Nanobody designs against a bacterial acylphosphatase

The target is a bacterial acylphosphatase with this sequence: MPTRKFEVKGRVQGVGFRWFTRTQAINLGLSGTTRNMLNGDVEVVLEGSDKDLAKMKSLLKKGPPSSRVDEVDSREVKEDLGLGFEILPTSSE

The starting nanobody, numbered sequentially along its chain, is: QVQLVESGGGLVQPGGSLRLSCVDSRSLLKHGEMNWYRQAPGKERELVAALFTNGIADYADSVKGRFTISRDNAKNTVYLQMRDLKPEDTAVYYCNLELFWPGLESPWGQGTQVTVSS

Predicted starting complex, target first:
């Protein structure tokens, strides 16, 4: 199954975005990770079917109630993801 | 109800030091990521330091080597030790605890002012 990296831009940190993302990924049975980035973005990496990844992108564009999502960029990546979904430490890269 | 309280700001000369404190009245530090943000007049709020549940920390390039984030879980307090302060560090500093826990948010407080000036 493909793996995609999403870069979520806007007022998206400090608003519960990573918990929101984890909840949606678990509900769809997707493996992946999320973390805050020092540039102000939220990063999400997901492995799943194209259909499920498109559904997740739509959910990320909406975000949790306290957020304002300005843009969601995505690209296919080669990353080894474990089973389940994990919130990772904030990173510069 | 106030959930996070920042303190320790003030006026300091270039090259000086300050230690900011952030007290979490709900005792939830181990359940999320603690962050320090700053906002200078006319600028967007920027993330300067983060401390994850397992103790991993990271810093903006502009403060690496000068700032250290730490916590004391027994006191429900997160610290930002700032050394070698520069005029560009002048800002209001906010702490934020982003919880990995359903139904809880950390409101943004009023922050603590840091002014670096001769």
């Amino acid at each position: 199954m493909p793996t995609r990296k999403f870069e979520v831009k806007g007022r998206v940190q400090g608003v519960g975005f990573r918990w929101f993302t984890r909840t949606q990924a678990i509900n769809l049975g997707l493996s992946g990770t999320t973390r805050n980035m020092l540039n102000g973005d939220v990063e999400v990496v997901l492995e799943g079917s194209d259909k499920d990844l498109a559904k997740m992108k739509s959910l990320l564009k909406k975000g949790p109630p306290s957020s304002r999502v300005d843009e969601v960029d995505s690209r296919e990546v080669k990353e080894d993801l474990g089973l389940g979904f994990e919130i990772l430490p904030t990173s510069s890269e | 109800q106030v959930q996070l309280v920042e303190s320790g700001g003030g006026l300091v000369q270039p090259g000086g030091s300050l230690r900011l404190s952030c007290v979490d009245s709900r005792s939830l530090l181990k359940h999320g990521e603690m962050n320090w943000y700053r906002q200078a007049p006319g600028k967007e709020r920027e993330l300067v330091a983060a401390l994850f549940t397992n103790g991993i920390a990271d810093y903006a390039d502009s403060v690496k080597g000068r700032f250290t984030i730490s916590r004391d879980n027994a006191k429900n307090t997160v610290y930002l030790q700032m050394r070698d302060l520069k005029p560009e560090d002048t800002a209001v500093y906010y702490c934020n605890l982003e919880l990995f826990w359903p139904g809880l948010e950390s409101p943004w407080g009023q922050g603590t002012q840091v002014t670096v000036s001769s």

All structures and binding outcomes here are computed predictions, not measurements.

The first design changes the binder with E33P and F52H. E33, in CDR1, forms a salt bridge with target R18 and hydrogen bonds with target T90, while F52, in CDR2, rests against target I87, L88 and P89. With both introduced, predicted affinity falls sharply. The model cannot place this variant reliably, so its contacts are unknown. Losing a charge pair and making a hydrophobic contact more polar could each be costly. The starting nanobody remains the current lead.

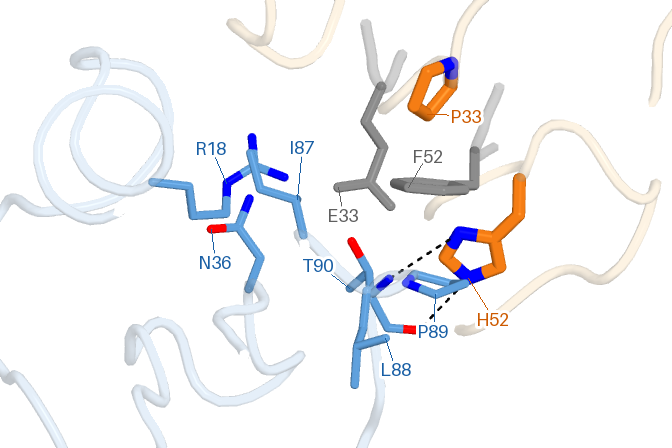
E33P and F52H near target R18, N36 and I87 to T90, with old side chains gray, new ones orange and target residues blue. Here and below, any dashes link polar atoms that lie close in one sampled model; the text counts only contacts that most of the models share.

The next design carries L29S and W101G. L29, in CDR1, has no lasting contact with the target, and W101, in CDR3, only grazes target W19. Predicted binding improves, and this becomes the current lead. S29 stays out of the interface, while the G101 backbone hydrogen bonds to W19. Removing the bulky ring may let the loop settle closer, though the two changes are not separated. Binder E98 loses its close fit to target G14 and its bond to target N36.

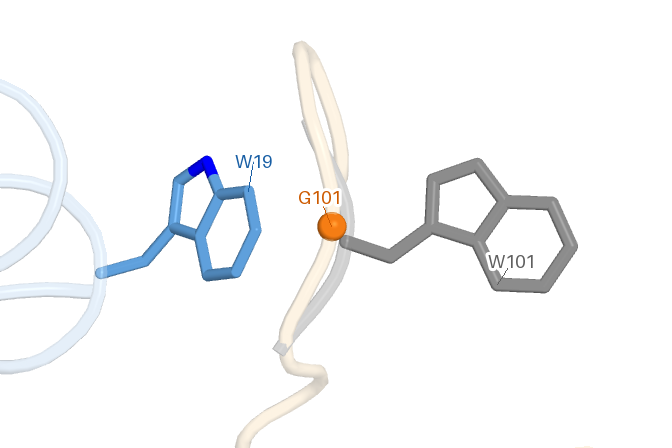
W101G beside target W19.

F52W and E98D follow. F52 covers target I87 to P89, and E98, in CDR3, pairs with target R18, lies against G16 and bonds to the backbone of G14 and F17. The binder is expected to bind less tightly, so neither change is kept. W52 touches the same residues as before, but D98 retains only the salt bridge. Aspartate is probably too short to reach the target backbone.

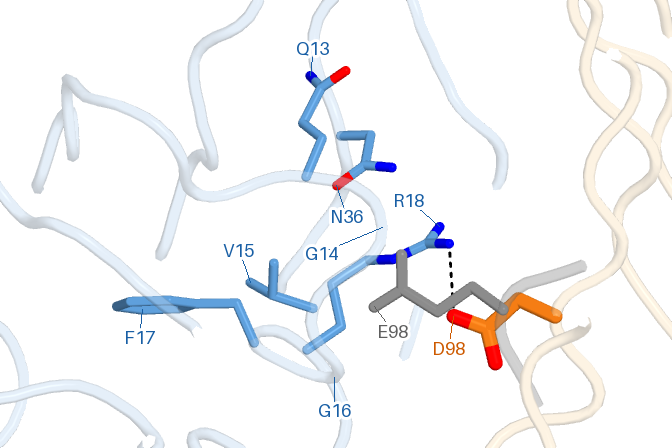
E98D beside target Q13 to R18 and N36.

Another design pairs F52S, at the ring covering target I87 to P89, with S106N, at a CDR3 serine that skims target G14 to G16. Predicted affinity is compromised, and the current lead stands. S52 keeps P89 and bonds to the target T90 backbone but leaves I87 and L88, while N106 remains peripheral. The new polar contacts, including one from binder D58 to target S92, apparently do not repay the lost hydrophobic cover.

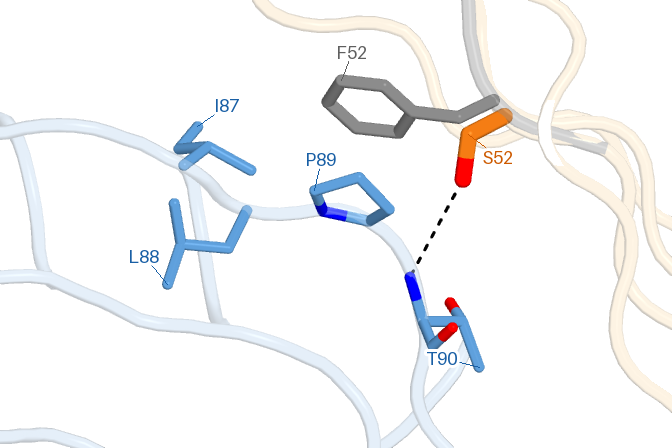
F52S beside target I87, L88, P89 and T90.

F100A and G101L alter neighbors in CDR3. F100 nestles against target R18, W19 and I87, and the G101 backbone bonds to W19. Versus the current lead, this design is predicted to bind far worse and is dropped. No dependable complex emerges. Alanine would leave the ring's space empty and leucine could crowd the loop, so either may be responsible.

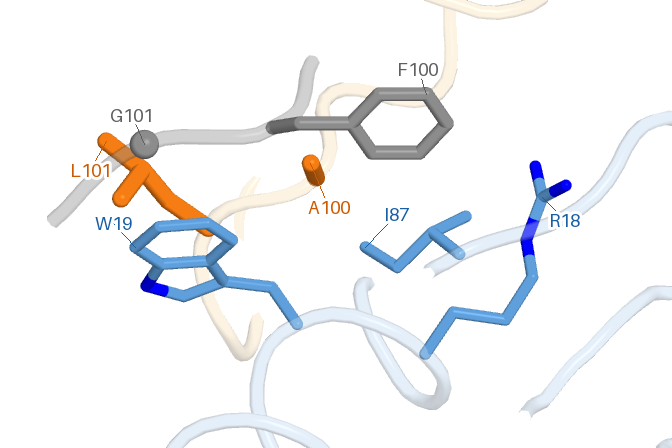
F100A and G101L laid onto the earlier design's pose, near target R18, W19 and I87.

F100N comes with S106K, replacing the ring that meets target R18, W19 and I87 and the serine at the edge of target G14 to G16. Predicted affinity drops steeply, and both are discarded. The binding geometry is again uncertain. A small amide is probably a poor substitute for the ring, and lysine may bring unwelcome positive charge near R18.

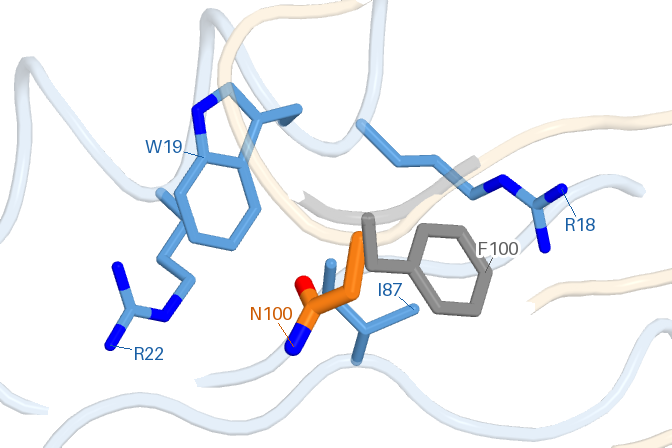
F100N laid onto the earlier design's pose, near target R18, W19, R22 and I87.

E98P and P102N replace the glutamate that holds target R18 and the nearby backbone, and a CDR3 proline lying against target W19. Modelled binding worsens greatly, leaving the current lead in place. There is no trustworthy structure to inspect. Proline cannot supply glutamate's charge or reach, and moving a proline within CDR3 may also reshape the loop.

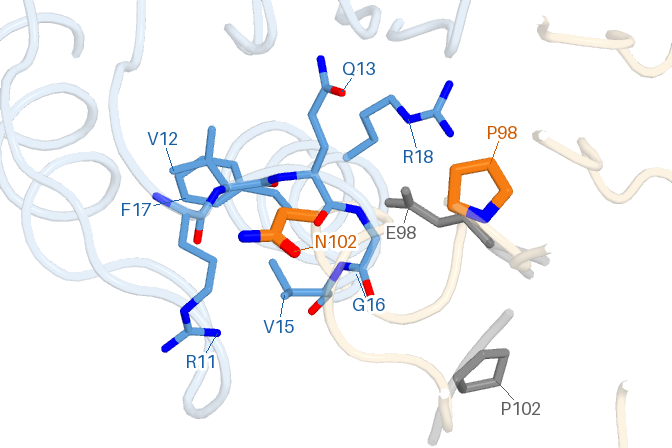
E98P and P102N laid onto the earlier design's pose, near target R11 to R18.

The following design makes K30R and D58S. K30, in CDR1, sits clear of the target, while D58, in CDR2, touches target L38 and bonds to the S92 backbone. The binder is expected to bind more tightly, and both changes enter the current lead. R30 also makes no regular contact. S58 instead lies against target T90 and bonds to its backbone, as binder E33 loses some contact with that threonine. A small neutral hydroxyl may suit this spot better than a carboxylate, although K30R could contribute indirectly.

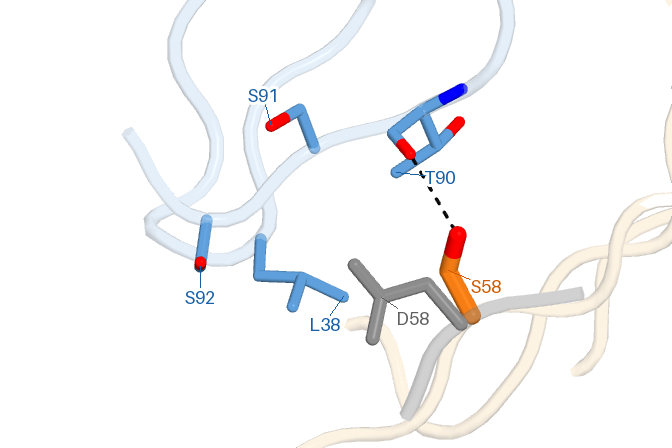
D58S beside target L38, T90, S91 and S92.

F52Y and P102W enlarge the ring over target I87 to P89 and the proline, which by now only brushes target W19. Predicted affinity is severely compromised, and the pair is set aside. Y52 bonds to the I87 backbone but no longer lies against that residue, and W102 makes little contact with W19. Binder G101 loses its bond to W19, suggesting that added bulk disturbs CDR3.

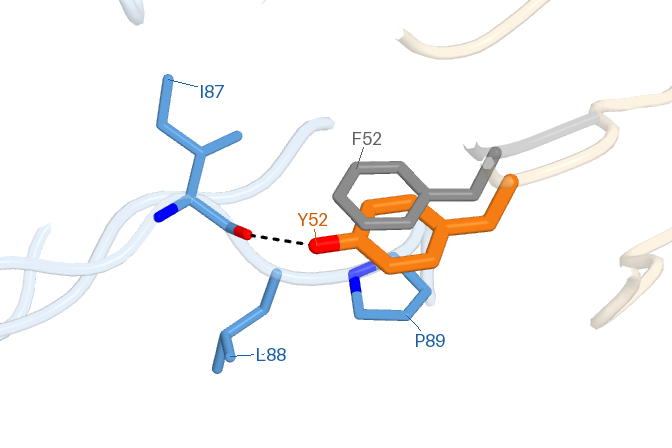
F52Y beside target I87, L88 and P89.

In CDR1, E33L removes the glutamate linking target R18 and T90, and N35S shortens a residue lightly touching T90. Against the current lead, computed binding is far worse, so neither is adopted. The model finds no convincing arrangement of the complex. Leucine can form neither the salt bridge nor the side-chain hydrogen bonds, making it the likelier cause, though N35S is not tested alone.

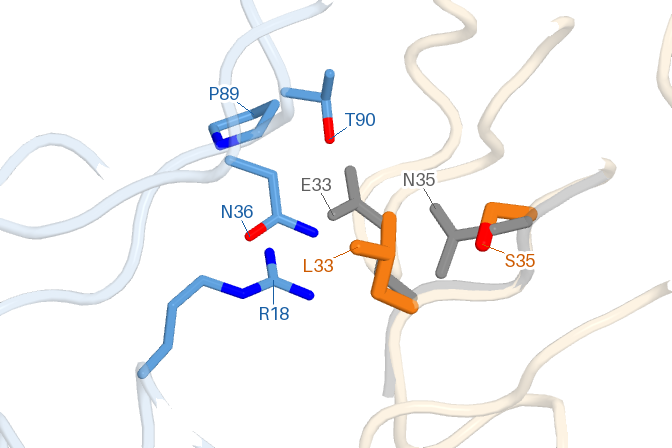
E33L and N35S laid onto the earlier design's pose, near target R18, N36, P89 and T90.

T53S in CDR2 and L104G in CDR3 change two residues with no consistent target contact. With these introduced, predicted affinity rises, and the design becomes the current lead. S53 stays off the target, and G104 just reaches target G16 and W19. Binder S106 now bonds to the target G14 backbone and rests against V15, while binder P102 eases away from W19. Glycine may let CDR3 adopt a better-fitting shape, but the share due to T53S is unknown.

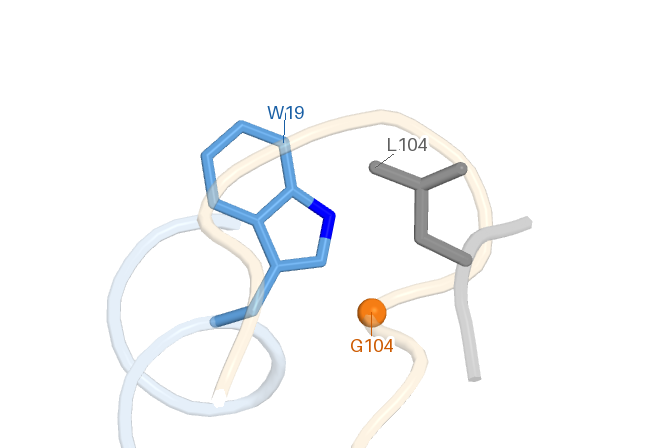
L104G beside target W19.

S29I and G101W change a serine away from the interface and the glycine whose backbone bonds to target W19. Predicted binding worsens markedly, and the current lead is retained. I29 makes no contact, and W101 merely grazes W19. Binder P102 moves against W19, but F100 loses it, and S106 loses its bond to target G14 and its contact with V15. This supports the idea that bulk at 101 displaces the loop, although position 29 again changes alongside it.

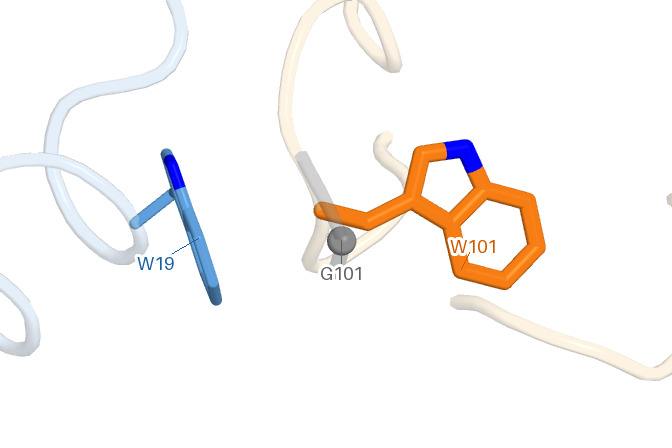
G101W beside target W19.

F100I and S106M replace the ring against target R18, W19 and I87 and the serine now engaging target G14 and V15. The binder is expected to bind much less tightly, and both are rejected. I100 keeps only I87, and M106 scarcely meets G14. Binder G101 loses its bond to W19, and E98 its bond to target G16, despite new contacts elsewhere. Hydrophobicity alone seems unable to replace a flat ring or a small hydroxyl.

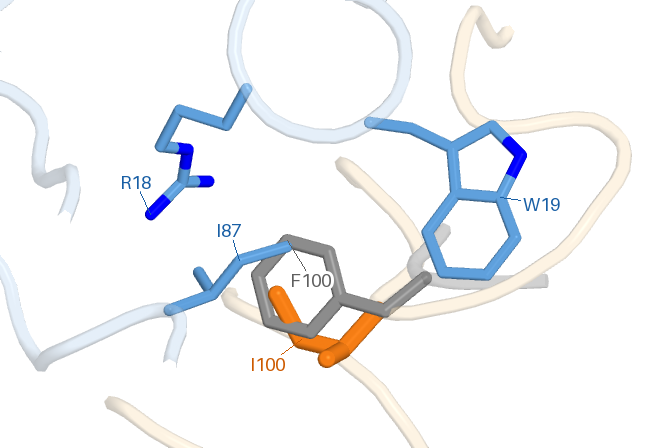
F100I beside target R18, W19 and I87.

P102E and S106D put acids in place of the proline skimming target W19 and the serine bonded to target G14. Predicted affinity is reduced, so the current lead is unchanged. E102 remains marginal. D106 still touches G14 but leaves V15 and bonds to the target G16 backbone, while binder E98 loses its own bond there. The two carboxylates may compete for the same site.

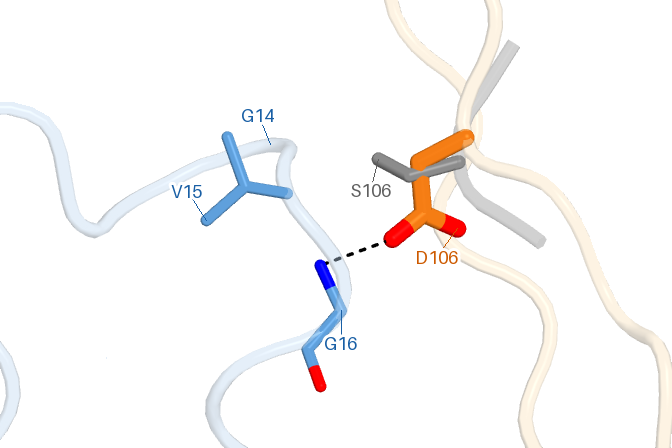
S106D beside target G14, V15 and G16.

F52W is then combined with S106D, changing the ring over target I87 to P89 and the serine at target G14 and V15. Versus the current lead, this is predicted to bind far worse and is not kept. D106 again takes the target G16 bond from binder E98, and W52 retains phenylalanine's partners. The contacts do not explain why the loss is larger than in the previous design.

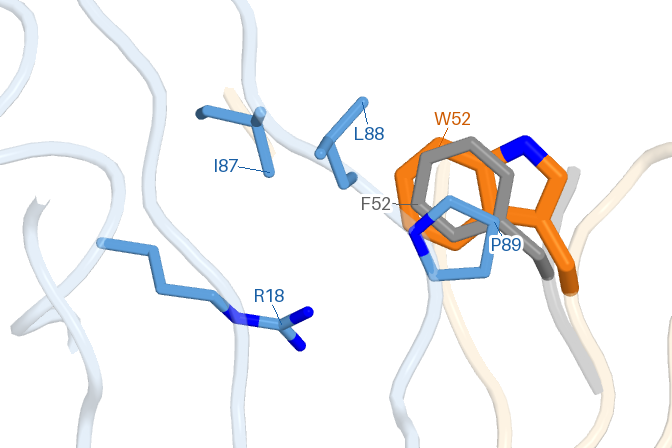
F52W beside target R18, I87, L88 and P89.

F100Y adds a hydroxyl to the ring meeting target R18, W19 and I87, and P102R replaces the proline at the fringe of W19. With these changes, predicted affinity falls a long way, and the current lead stays. Y100 holds only I87, and R102 hardly touches W19. Binder G101 loses its W19 bond, and the S106 bond shifts from target G14 to G16. The site may have little room for the hydroxyl, or losing proline may loosen the loop.

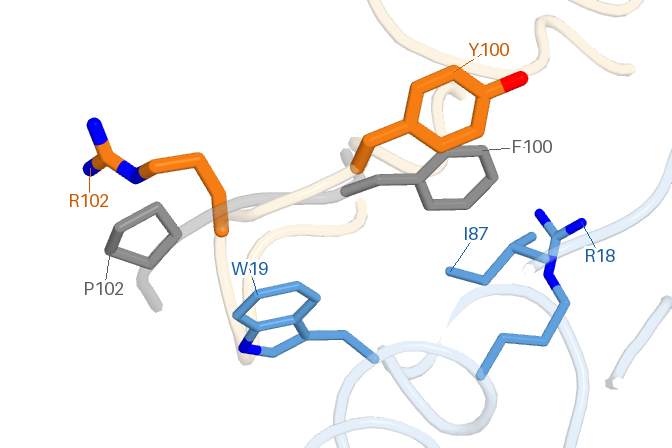
F100Y and P102R near target R18, W19 and I87.

E98S and F100I change the glutamate bound to target R18 and the G14, G16 and F17 backbone, and the ring against target R18, W19 and I87. Modelled binding worsens drastically, and neither carries forward. S98 makes only a hydrogen bond to R18, and I100 disengages. Binder L99 moves onto R18 and I87, while S106 and W108 lose their bonds to target G14. CDR3 appears to rearrange without these anchors.

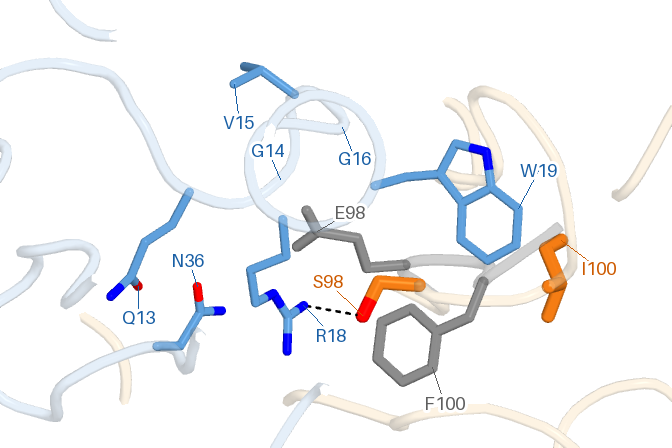
E98S and F100I near target Q13 to G16, R18, W19 and N36.

I56L changes a CDR2 residue resting on target P89, and N96P changes one at the base of CDR3 that lightly touches target G14. The binder is expected to bind far less tightly, so the current lead holds. L56 keeps P89, but P96 loses contact. Binder F52 leaves target I87, and S106 loses its G14 bond and V15 contact. Proline may distort the base of the loop, though I56L could also shift CDR2.

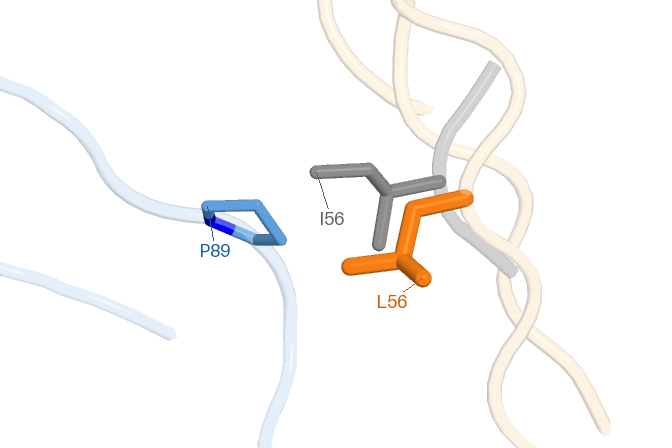
I56L beside target P89.

The best design overall is the one made with T53S and L104G, which also carries L29S, W101G, K30R and D58S. It is predicted to bind far better than the starting nanobody, with a confidently modelled interface.

Its sequence is: QVQLVESGGGLVQPGGSLRLSCVDSRSLSRHGEMNWYRQAPGKERELVAALFSNGIASYADSVKGRFTISRDNAKNTVYLQMRDLKPEDTAVYYCNLELFGPGGESPWGQGTQVTVSS

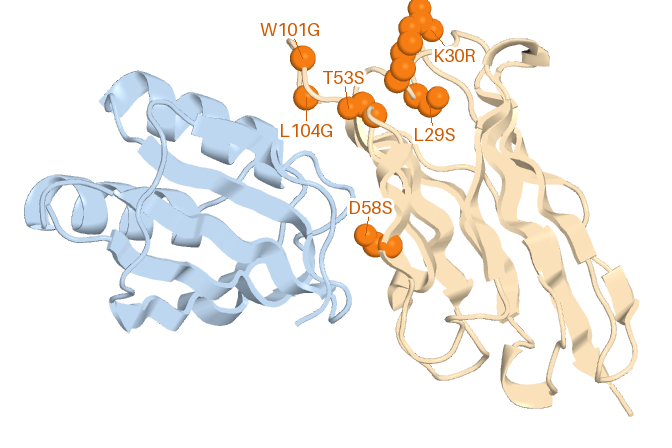
The final complex, with the target pale blue, the binder pale orange and side chains that differ from the start as orange spheres.

For this target, the predictions favor glutamates at binder positions 33 and 98, both paired with target R18. E33 also bonds to target T90, and E98 has the length to reach the backbone of target G14, G16 and F17. They favor phenylalanine at 100, against target R18, W19 and I87, and at 52, across target I87 to P89. Around these, binder I56 meets target P89, A50 meets T90, L47 meets L38, Y37 bonds to Q13 and W108 engages G14.

Elsewhere the predictions favor small side chains: serine at binder 58 for the target T90 backbone, serine at 106 for target G14 and V15, glycine at 101 for a backbone bond to target W19, and glycine at 104, probably for loop shape. They argue against shortening or neutralizing the glutamates, replacing either phenylalanine even with another aromatic, adding bulk at 101 or 106, putting a competing acid near E98, and adding or removing prolines in CDR3. Every design changes two residues together, so these preferences are inferences from pairs, and the roles of S29, R30 and S53 remain unresolved.